# Designing a minibinder against ribosomal protein bS6

The target is small ribosomal subunit protein bS6 from Endomicrobium trichonymphae.

Target sequence: MNYESTFIISPEAPIEKVEELTAKAVKIIEDLKGTFKTAQQLGKKRFAYPINKLREGSYVYIEFSGNGETVNALENFFKFNDLIVRFLTVKVEKKRVVAKMVAKAEPQAAMPQAANTAVTEVR

Starting binder sequence: NNSDYLMTIEVTFKDSKKAYIFAYMVLIEFMDQPDVEVYVEEEPNVTIVIIRLKDKEDFDRMVKVYREEGYDVRAIDDEDDQ

Structure prediction before any mutation:
Amino acid sequence: MNYESTFIISPEAPIEKVEELTAKAVKIIEDLKGTFKTAQQLGKKRFAYPINKLREGSYVYIEFSGNGETVNALENFFKFNDLIVRFLTVKVEKKRVVAKMVAKAEPQAAMPQAANTAVTEVR
Amino acid sequence: NNSDYLMTIEVTFKDSKKAYIFAYMVLIEFMDQPDVEVYVEEEPNVTIVIIRLKDKEDFDRMVKVYREEGYDVRAIDDEDDQ
């Protein structure tokens, strides 16, 4: 299954740290039987909405294939890293499906076993 | 009581991958904004990211930021012509 993950690194992180975090994300993907395809450091970008009082952050984008274990491991890395401000992982099946989304986290109901779909939220 | 109108920002890309990356950036930044909707529309020669929202100040700020960042932005405010 094909995935695209986008994450934001604190603007205070030096470029070497951005490279290190990107490399760690790639290694996690490969260690969990995923296949890394490409990574792009999109650079420091100004937010259209402030995030935790930050006005900018460094964006990284990764394409990979894998399964739910791959995604879960990658997102746990993001979630528990103090330099990662936010992240989003999208399963890519049809390119038209960046569809209408509720921006709020859905309640974690009794159905947590499904892999993340269009939106993964860490608050 | 113009708060019921939806304003629209259209950002046009020649490369559909760049359009989806931009859409992901909007979704991440607006995770806490339930009145913001993001759509992607693929056409034969372009891909358009469509953002719909209700807050005029947010609309104006977003248009300014995206144009300053060099995006091809069309801003549609249904109320400003009257």
């Amino acid at each position: 299954m094909n995935y695209e993950s986008t994450f934001i690194i604190s603007p205070e992180a030096p470029i070497e740290k951005v490279e290190e975090l990107t490399a760690k994300a790639v290694k996690i993907i490969e260690d969990l039987k995923g296949t890394f395809k490409t990574a792009q450091q999109l650079g420091k970008k100004r937010f259209a909405y402030p995030i935790n009082k930050l006005r900018e952050g460094s964006y990284v984008y990764i394409e990979f294939s894998g399964n739910g274990e791959t995604v879960n491991a990658l997102e746990n890395f993001f979630k528990f890293n103090d330099l990662i401000v936010r992240f989003l992982t999208v399963k890519v099946e049809k390119k038209r499906v960046v569809a209408k989304m509720v921006a709020k986290a859905e309640p974690q109901a009794a159905m947590p076993q499904a892999a993340n779909t269009a939106v993964t939220e860490v608050r | 009581n113009n708060s019921d109108y939806l304003m629209t920002i259209e950002v046009t890309f020649k490369d559909s991958k760049k359009a989806y990356i931009f859409a992901y950036m909007v979704l991440i930044e607006f995770m806490d904004q339930p009145d913001v909707e993001v759509y992607v529309e693929e056409e034969p020669n372009v891909t358009i990211v469509i953002i719909r929202l209700k807050d005029k100040e947010d609309f104006d700020r977003m248009v300014k930021v995206y144009r300053e960042e060099g995006y091809d932005v069309r801003a549609i405010d249904d109320e400003d012509d009257q």

Every structure here is a prediction, and every change in binding is computed from those structures rather than measured.

## Helix 2 and the middle of helix 1

What happens when the starting binder receives E42Q and V65F? Its E42, on strand 2, grazes target R96, while V65, on helix 2, hardly reaches target R46 and F47.

Result: The variant is a better predicted binder and becomes the template, the best design so far, on which further mutations are made. F65 packs against target R46, F47 and A48, whereas Q42 has no steady partner. The ring probably covers a surface that valine is too short to reach, though neither mutation is tested alone.

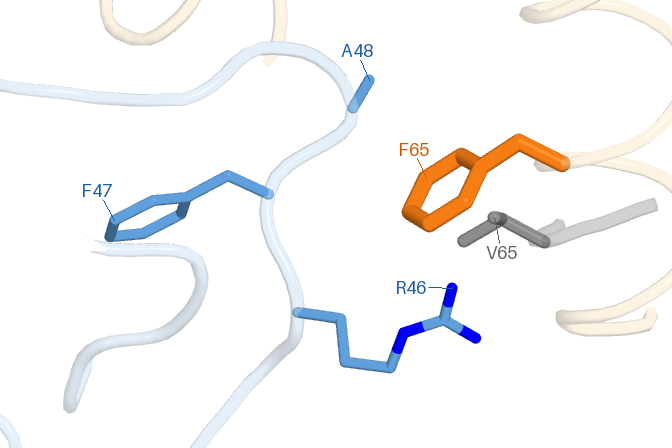
V65F beside target R46, F47 and A48, with the old side chain gray, the new one orange and target residues blue. Only one of the repeated predictions is pictured each time, with dashes for its possible hydrogen bonds; a bond that most other predictions lack is treated as absent in the text.

How do Y24Q and M31D fare? The binder's Y24, on helix 1, hydrogen-bonds to target E4 and packs on E4, Y61, L88 and V90. Its loop residue M31 rests on target R86.

Result: Predicted affinity is much lower, and the template stands. The binder shifts position. D31 still touches target R86, and Q24 hydrogen-bonds to E4 and T6, but its packing on Y61, L88 and V90 is gone. Polar bonds may be a poor substitute for a ring on this largely nonpolar patch.

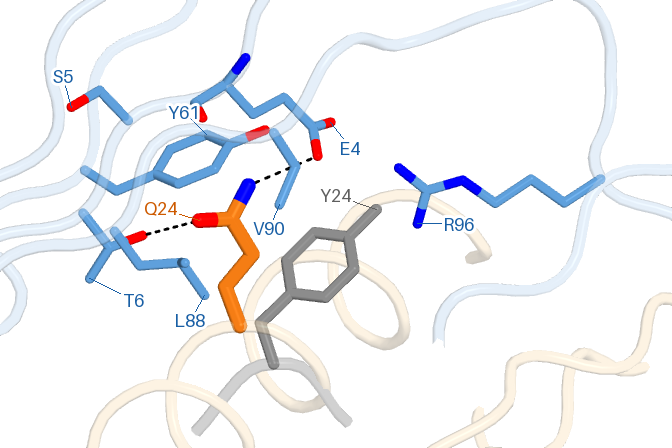
Y24Q with target E4, T6, Y61, L88 and V90.

What about I28L, D35N and Q42E? On helix 1, I28 packs against target T6, I8, R86 and L88, with a backbone hydrogen bond to R86. Neither D35, in a loop, nor Q42 holds a steady target contact.

Result: Predicted binding is about the same, so the template is kept. L28 preserves the old contacts and adds target F87, E42 touches target R96, and N35 stays free. Restoring E42 at no apparent cost hints that F65 supplied the earlier gain.

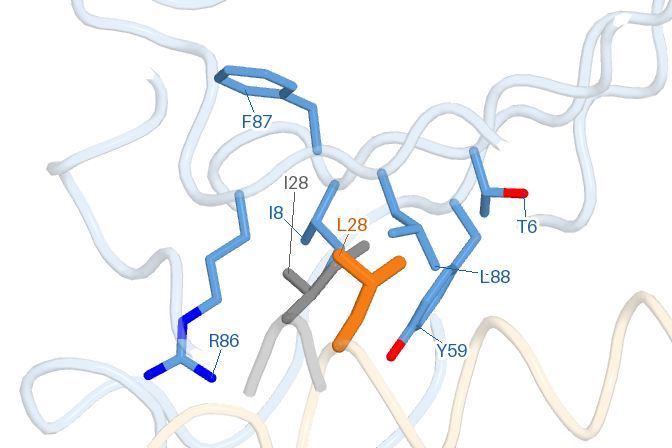
I28L among target T6, I8, R86, F87 and L88.

Suppose I28L and D35N come with M62L instead? The binder's M62, on helix 2, has no lasting contact with the target.

Result: This set is predicted to improve binding, and all three mutations enter the template. L62 packs on target A48 and Y49, nearby binder D58 gains a hydrogen bond to Y49, and L28 again reaches F87. Since the other two mutations brought no gain alongside Q42E, the likeliest contributor is L62, laying a branched nonpolar side chain against the target's loop.

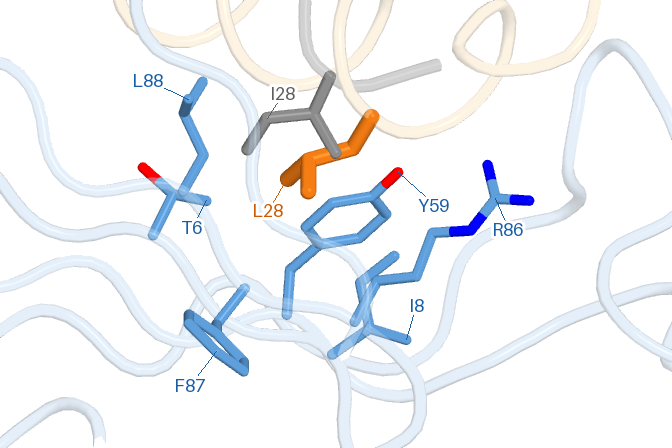
I28L with target T6, I8, Y59, R86, F87 and L88.

## The target's F47–Y49 loop and the adjoining sheet

Where do Y24I, Q33E and R61D lead? Besides Y24 on the target's sheet, these replace loop residue Q33, which leans on target Y49, and helix 2's R61, which hydrogen-bonds to the backbone of target A48.

Result: The combination is predicted to be very harmful and is dropped. In a shifted pose, I24 packs only on target T6, E33 loses contact, and D61 just brushes Y49. Aspartate cannot donate a hydrogen bond as arginine does, but with three sites disturbed the blame cannot be assigned.

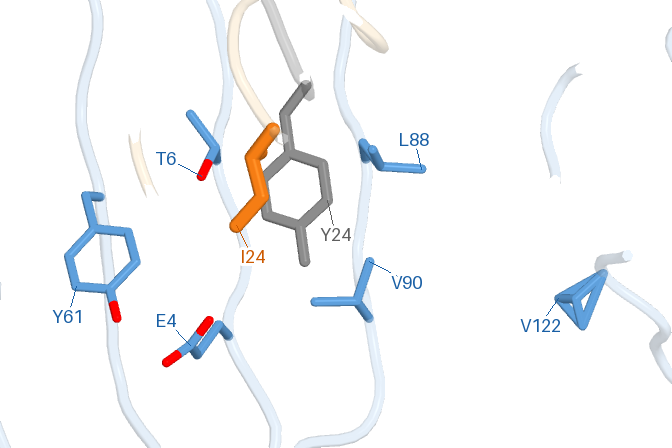
Y24I with target E4, T6, Y61, L88 and V90.

What do F30L and R61H do? F30, on helix 1, lies against target A48 and Y49, and binder R61 bonds to the A48 backbone.

Result: The pair is predicted to be harmless, with no gain to carry forward. L30 touches only target Y49, while H61 keeps the bond to A48 and also packs on Y49. Histidine can be a hydrogen-bond donor too, which may be why it can stand in for arginine.

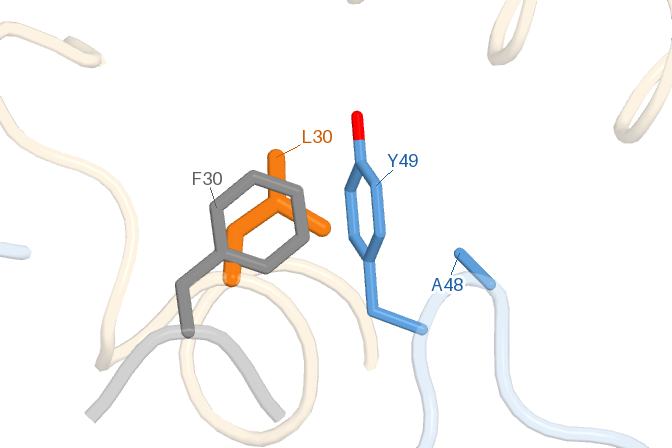
F30L beside target A48 and Y49.

And if F30L is paired with E37I? In the template, E37 sits on strand 2 without a steady target partner.

Result: Again predicted affinity is essentially unchanged, and the template stays. I37 finds no partner either, and L30 keeps only target Y49. The pose moves, bringing binder Y20, L27 and V40 onto target V98. Taken together, the two F30L variants suggest that position 30 does not need an aromatic ring.

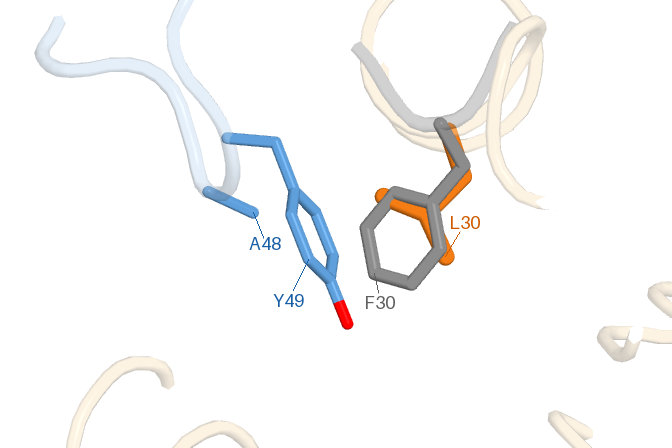
F30L and target residues A48 and Y49.

How does the interface respond to E29L and F65Y? E29, on helix 1, packs on target F47 and hydrogen-bonds to Y59 and the A48 backbone. Binder F65 covers target R46, F47 and A48.

Result: This is a poorer predicted binder, and it is set aside. L29 touches target Y49 and I51 and bonds to R86 through its backbone, but both glutamate hydrogen bonds disappear. Y65 bonds to the R46 backbone and loses F47. The missing carboxylate is a plausible cause, though the added hydroxyl may share responsibility.

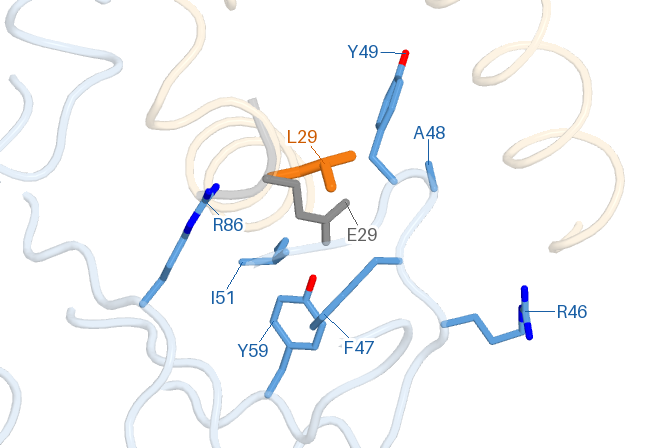
E29L with target F47, A48, Y49, I51, Y59 and R86.

What follows from K17R, Y66F and E68A? K17, on helix 1, forms salt bridges with target E4 and E63, and both packs on and hydrogen-bonds to Y61. On helix 2, Y66 skims target A48 and E68 pairs with R46.

Result: Predicted binding hardly moves, leaving the template in place. R17 retains the bridge to target E63 and the packing on Y61, while F66 and A68 make no steady contact. The E68 bridge appears dispensable, perhaps because binder E69 also pairs with target R46.

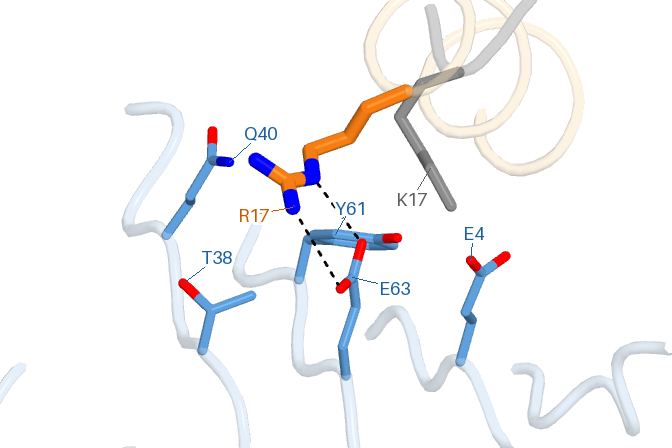
K17R near target E4, Y61 and E63.

## Helix 1 across the target's sheet

What is the effect of Y24F, M25L and D58E? Y24 bonds to target E4 through its hydroxyl, its neighbour M25 packs on target K45 and Y59, and helix 2's D58 both bonds to and packs on target Y49.

Result: The mutations are predicted to impair binding severely and are discarded. Yet L25 and E58 keep their predecessors' contacts, and F24 keeps the ring's packing while adding target S5 and T6. The evident loss is the hydrogen bond to E4. That points to the hydroxyl, although the contacts alone hardly explain so large a drop.

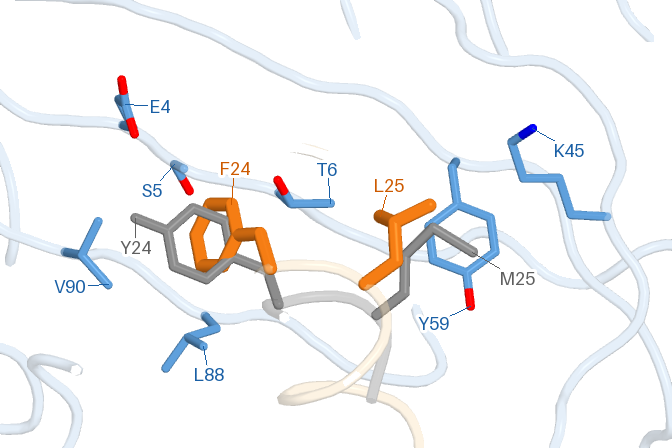
Y24F and M25L with target E4, T6, K45, Y59, L88 and V90.

Now consider Y24N, F30W and Q33L. Y24 spans target E4, Y61, L88 and V90, F30 touches target A48 and Y49, and Q33 touches Y49. What does replacing all three do?

Result: A far poorer predicted binder emerges, and the template is retained. N24 bonds to target E4 but packs on nothing, while W30 and L33 make only glancing contacts. Binder E29 and R61 also lose their bonds to target A48. The E4 bond alone seems insufficient, though the loosened hold on the loop may matter too.

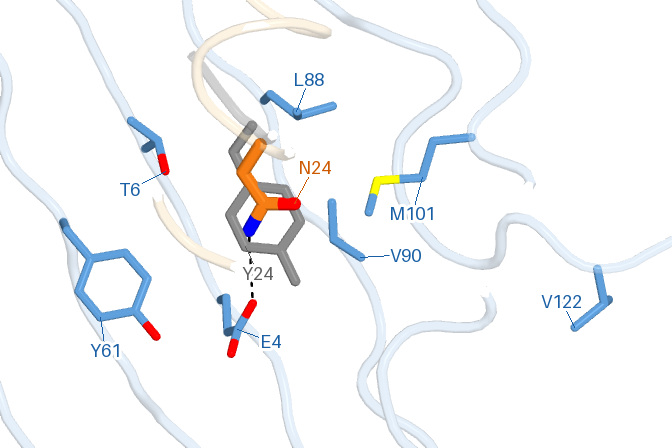
Y24N with target E4, T6, Y61, L88 and V90.

What do L28Q, F30Y and E41D bring? L28 sits among target T6, I8, R86, F87 and L88, F30 lies on target A48 and Y49, and strand 2's E41 forms a salt bridge with target K100.

Result: The set is predicted to be neutral and is not adopted. Q28 still packs on target I8, F87 and L88, keeps the backbone bond to R86, and adds a bond to the F87 backbone. Y30 matches the old contacts, and D41 loses K100. Glutamine, close to leucine in size, may offset reduced packing with its extra bond.

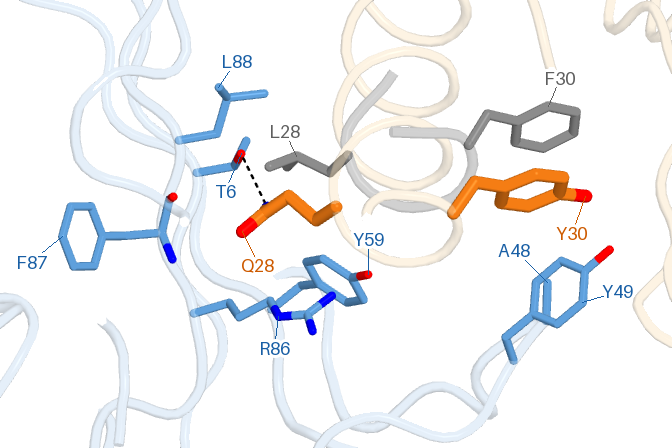
L28Q and F30Y with target T6, A48, Y49, R86, F87 and L88.

How do I21F, R61M and E68S turn out? I21, on helix 1, packs against target Y61. The binder's own R61 bonds to the backbone of target A48, and its E68 pairs with target R46.

Result: Predicted affinity is sharply lower, so none is kept. The binder shifts, and F21 lies on target L42 instead. M61 packs on target A48 and Y49 without the hydrogen bond, and S68 makes no contact. Because losing the E68 bridge was tolerated before, the bulkier residue at 21 or the missing donor at 61 is more suspect.

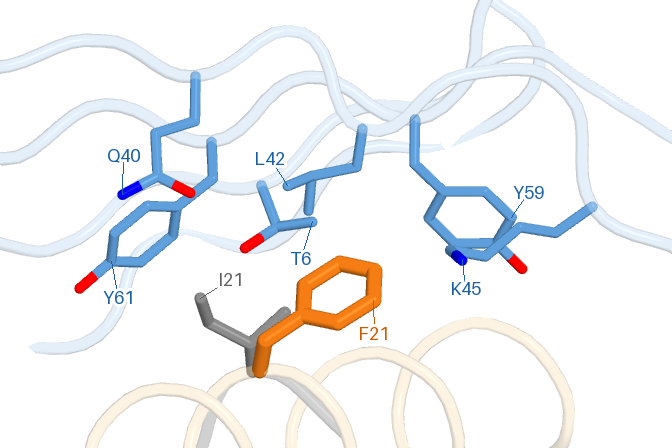
I21F with target L42, K45, Y59 and Y61.

What of Y24L with Q33L? Leucines here replace the tyrosine spanning target E4, Y61, L88 and V90 and the glutamine resting on target Y49.

Result: The pair is predicted to be strongly harmful, and the template holds. L24 reaches target Y61 and V90 but neither E4 nor L88, and L33 only grazes Y49 and A105. Every replacement of Y24 so far accompanies a large loss. None is isolated, but the pattern suggests that ring and hydroxyl are needed together.

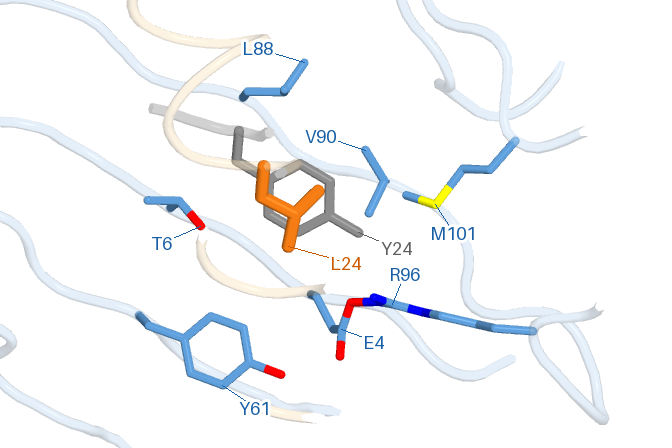
Y24L with target E4, Y61, L88 and V90.

What happens with K17M, E29F and Q42M? K17 bridges to target E4 and E63, E29 bonds to target Y59 and the A48 backbone, and Q42 lightly touches target A99.

Result: These are predicted to impair binding greatly and are left behind. The pose shifts, with F29 packing on target F47, A48, Y49 and I51, M17 on Y61, and M42 on A99. The salt bridges and side-chain hydrogen bonds of positions 17 and 29 all vanish. As with E29L, nonpolar contact seems unable to replace these polar links.

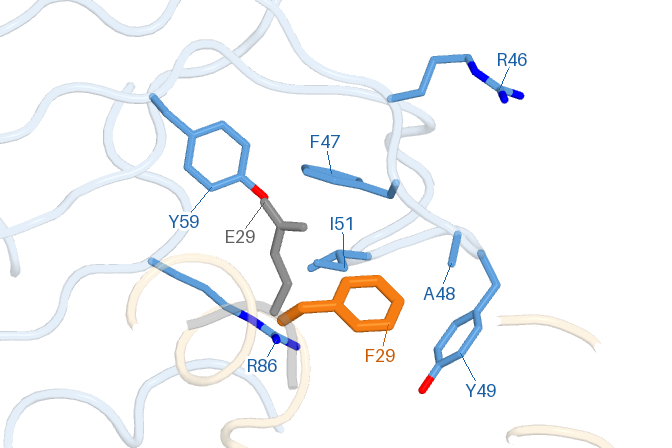
E29F with target F47, A48, Y49, I51, Y59 and R86.

## Strand 2, the rim and the target's tail

What comes of E41Q and D58E? Binder E41 packs on and pairs with target K100, while D58 packs on and bonds to target Y49.

Result: They are predicted to be harmless but offer no advance, so the template remains. Q41 merely brushes target V98, and E58 keeps the hydrogen bond to Y49. The K100 bridge again looks optional. This also makes D58E an unlikely cause of the earlier drop with Y24F and M25L.

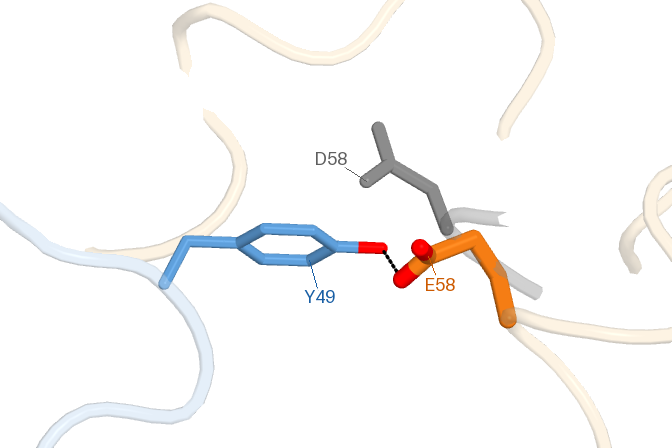
D58E beside target Y49.

How do L28Y and Y39L compare with the template? L28 nestles among target T6, I8, R86, F87 and L88, and Y39, on strand 2, packs on target V102.

Result: The variant is a much poorer predicted binder and is rejected. Y28 hydrogen-bonds to the backbone of target T6 and L88, but binder Y24 loses its packing on target Y61. L39 trades target V102 for K100. A site that accepts isoleucine, leucine and glutamine may be too tight for tyrosine, although Y39L could contribute.

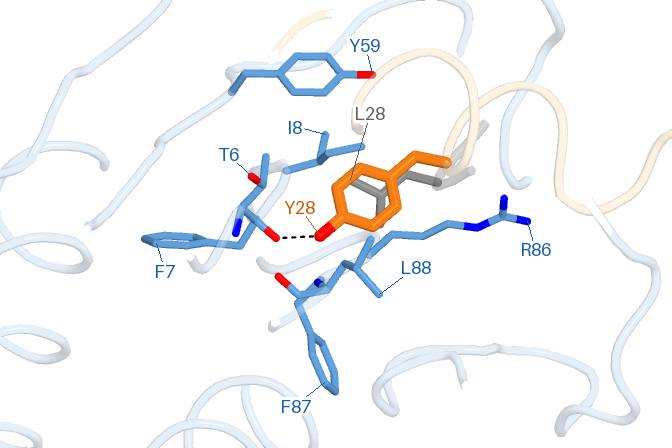
L28Y among target T6, I8, R86, F87 and L88.

Suppose Y39L comes with D32W and E69W? Loop residue D32 and helix 2's E69 form salt bridges with target R86 and R46 respectively, and Y39 touches target V102.

Result: Predicted affinity is lower, and the template is unchanged. In a shifted pose, W32 packs on target R86 and P107, W69 on R46, and L39 on V98. Tryptophan can lie against arginine but cannot balance its charge, which may explain the loss. Y39L, shared with the previous variant, remains a suspect as well.

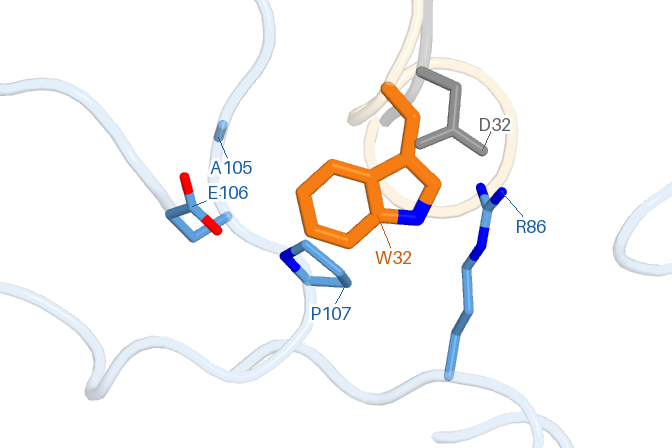
D32W with target R86 and P107, the old binder laid onto the new pose.

What do L27F and Q42L do? L27, on helix 1, packs against target L88 and A105, and binder Q42 scarcely touches target A99.

Result: Predicted binding stays level, and neither mutation is taken up. F27 keeps target L88 and exchanges A105 for M101, while L42 only skims R96 and V98. Position 27 seems to have room for either nonpolar side chain.

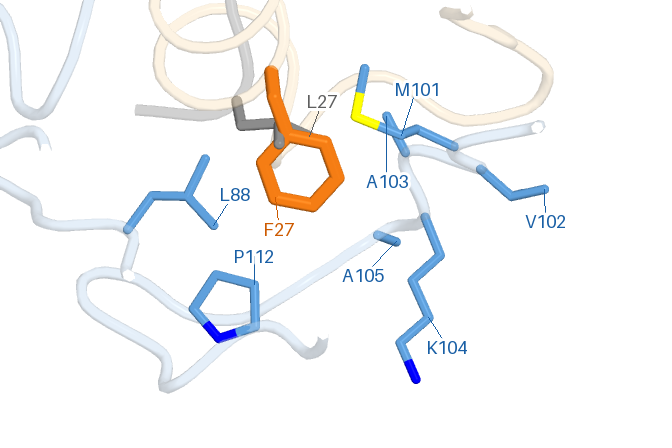
L27F with target L88, M101 and A105.

## The interface as a whole

The best design carries I28L, D35N, E42Q, M62L and V65F. It is a better predicted binder than the start, and its interface is modelled with confidence.

Final binder sequence: NNSDYLMTIEVTFKDSKKAYIFAYMVLLEFMDQPNVEVYVEQEPNVTIVIIRLKDKEDFDRLVKFYREEGYDVRAIDDEDDQ

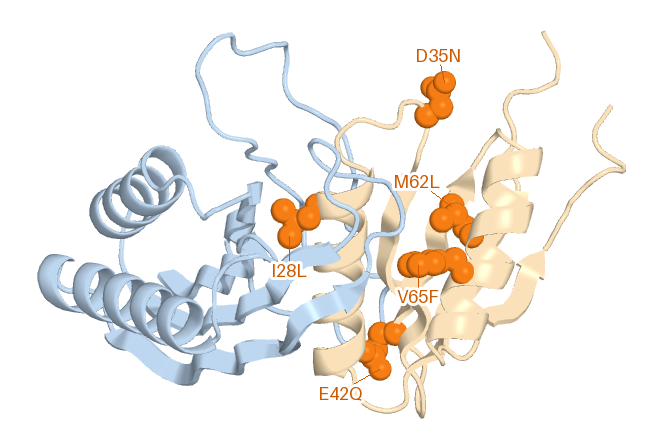
The final complex, with the target pale blue, the binder pale orange and the side chains that differ from the start as orange spheres.

Since every variant combines mutations, the preferences at single positions are inferences. On the target's sheet, the predictions most consistently favor tyrosine at binder position 24, with its ring on target Y61, L88 and V90 and its hydroxyl on E4. They favor a medium-sized side chain at 28 and a positive charge at 17, facing target E63. I21 and M25 complete this face, and changing either accompanies a large predicted loss.

At the target's R46–Y49 stretch, the predictions favor nonpolar packing from binder L62 and F65, which arrive with the two gains. Alongside them, they favor glutamate at 29 and a hydrogen-bond donor, arginine or histidine, at 61. Strand 2 pairs through the backbone of V38 and V40 with target A103 and M101. Binder positions 27, 41, 42 and 68 appear forgiving, and 30 accepts leucine or tyrosine.

The predictions disfavor replacing binder Y24, putting bulky rings at 21 or 28, and trading the charges at 17, 29, 32 and 69 for nonpolar groups, and they cast doubt on leucine at 39. Overall, they favor filling out the packing against the target's loop while keeping the polar links of helix 1 intact.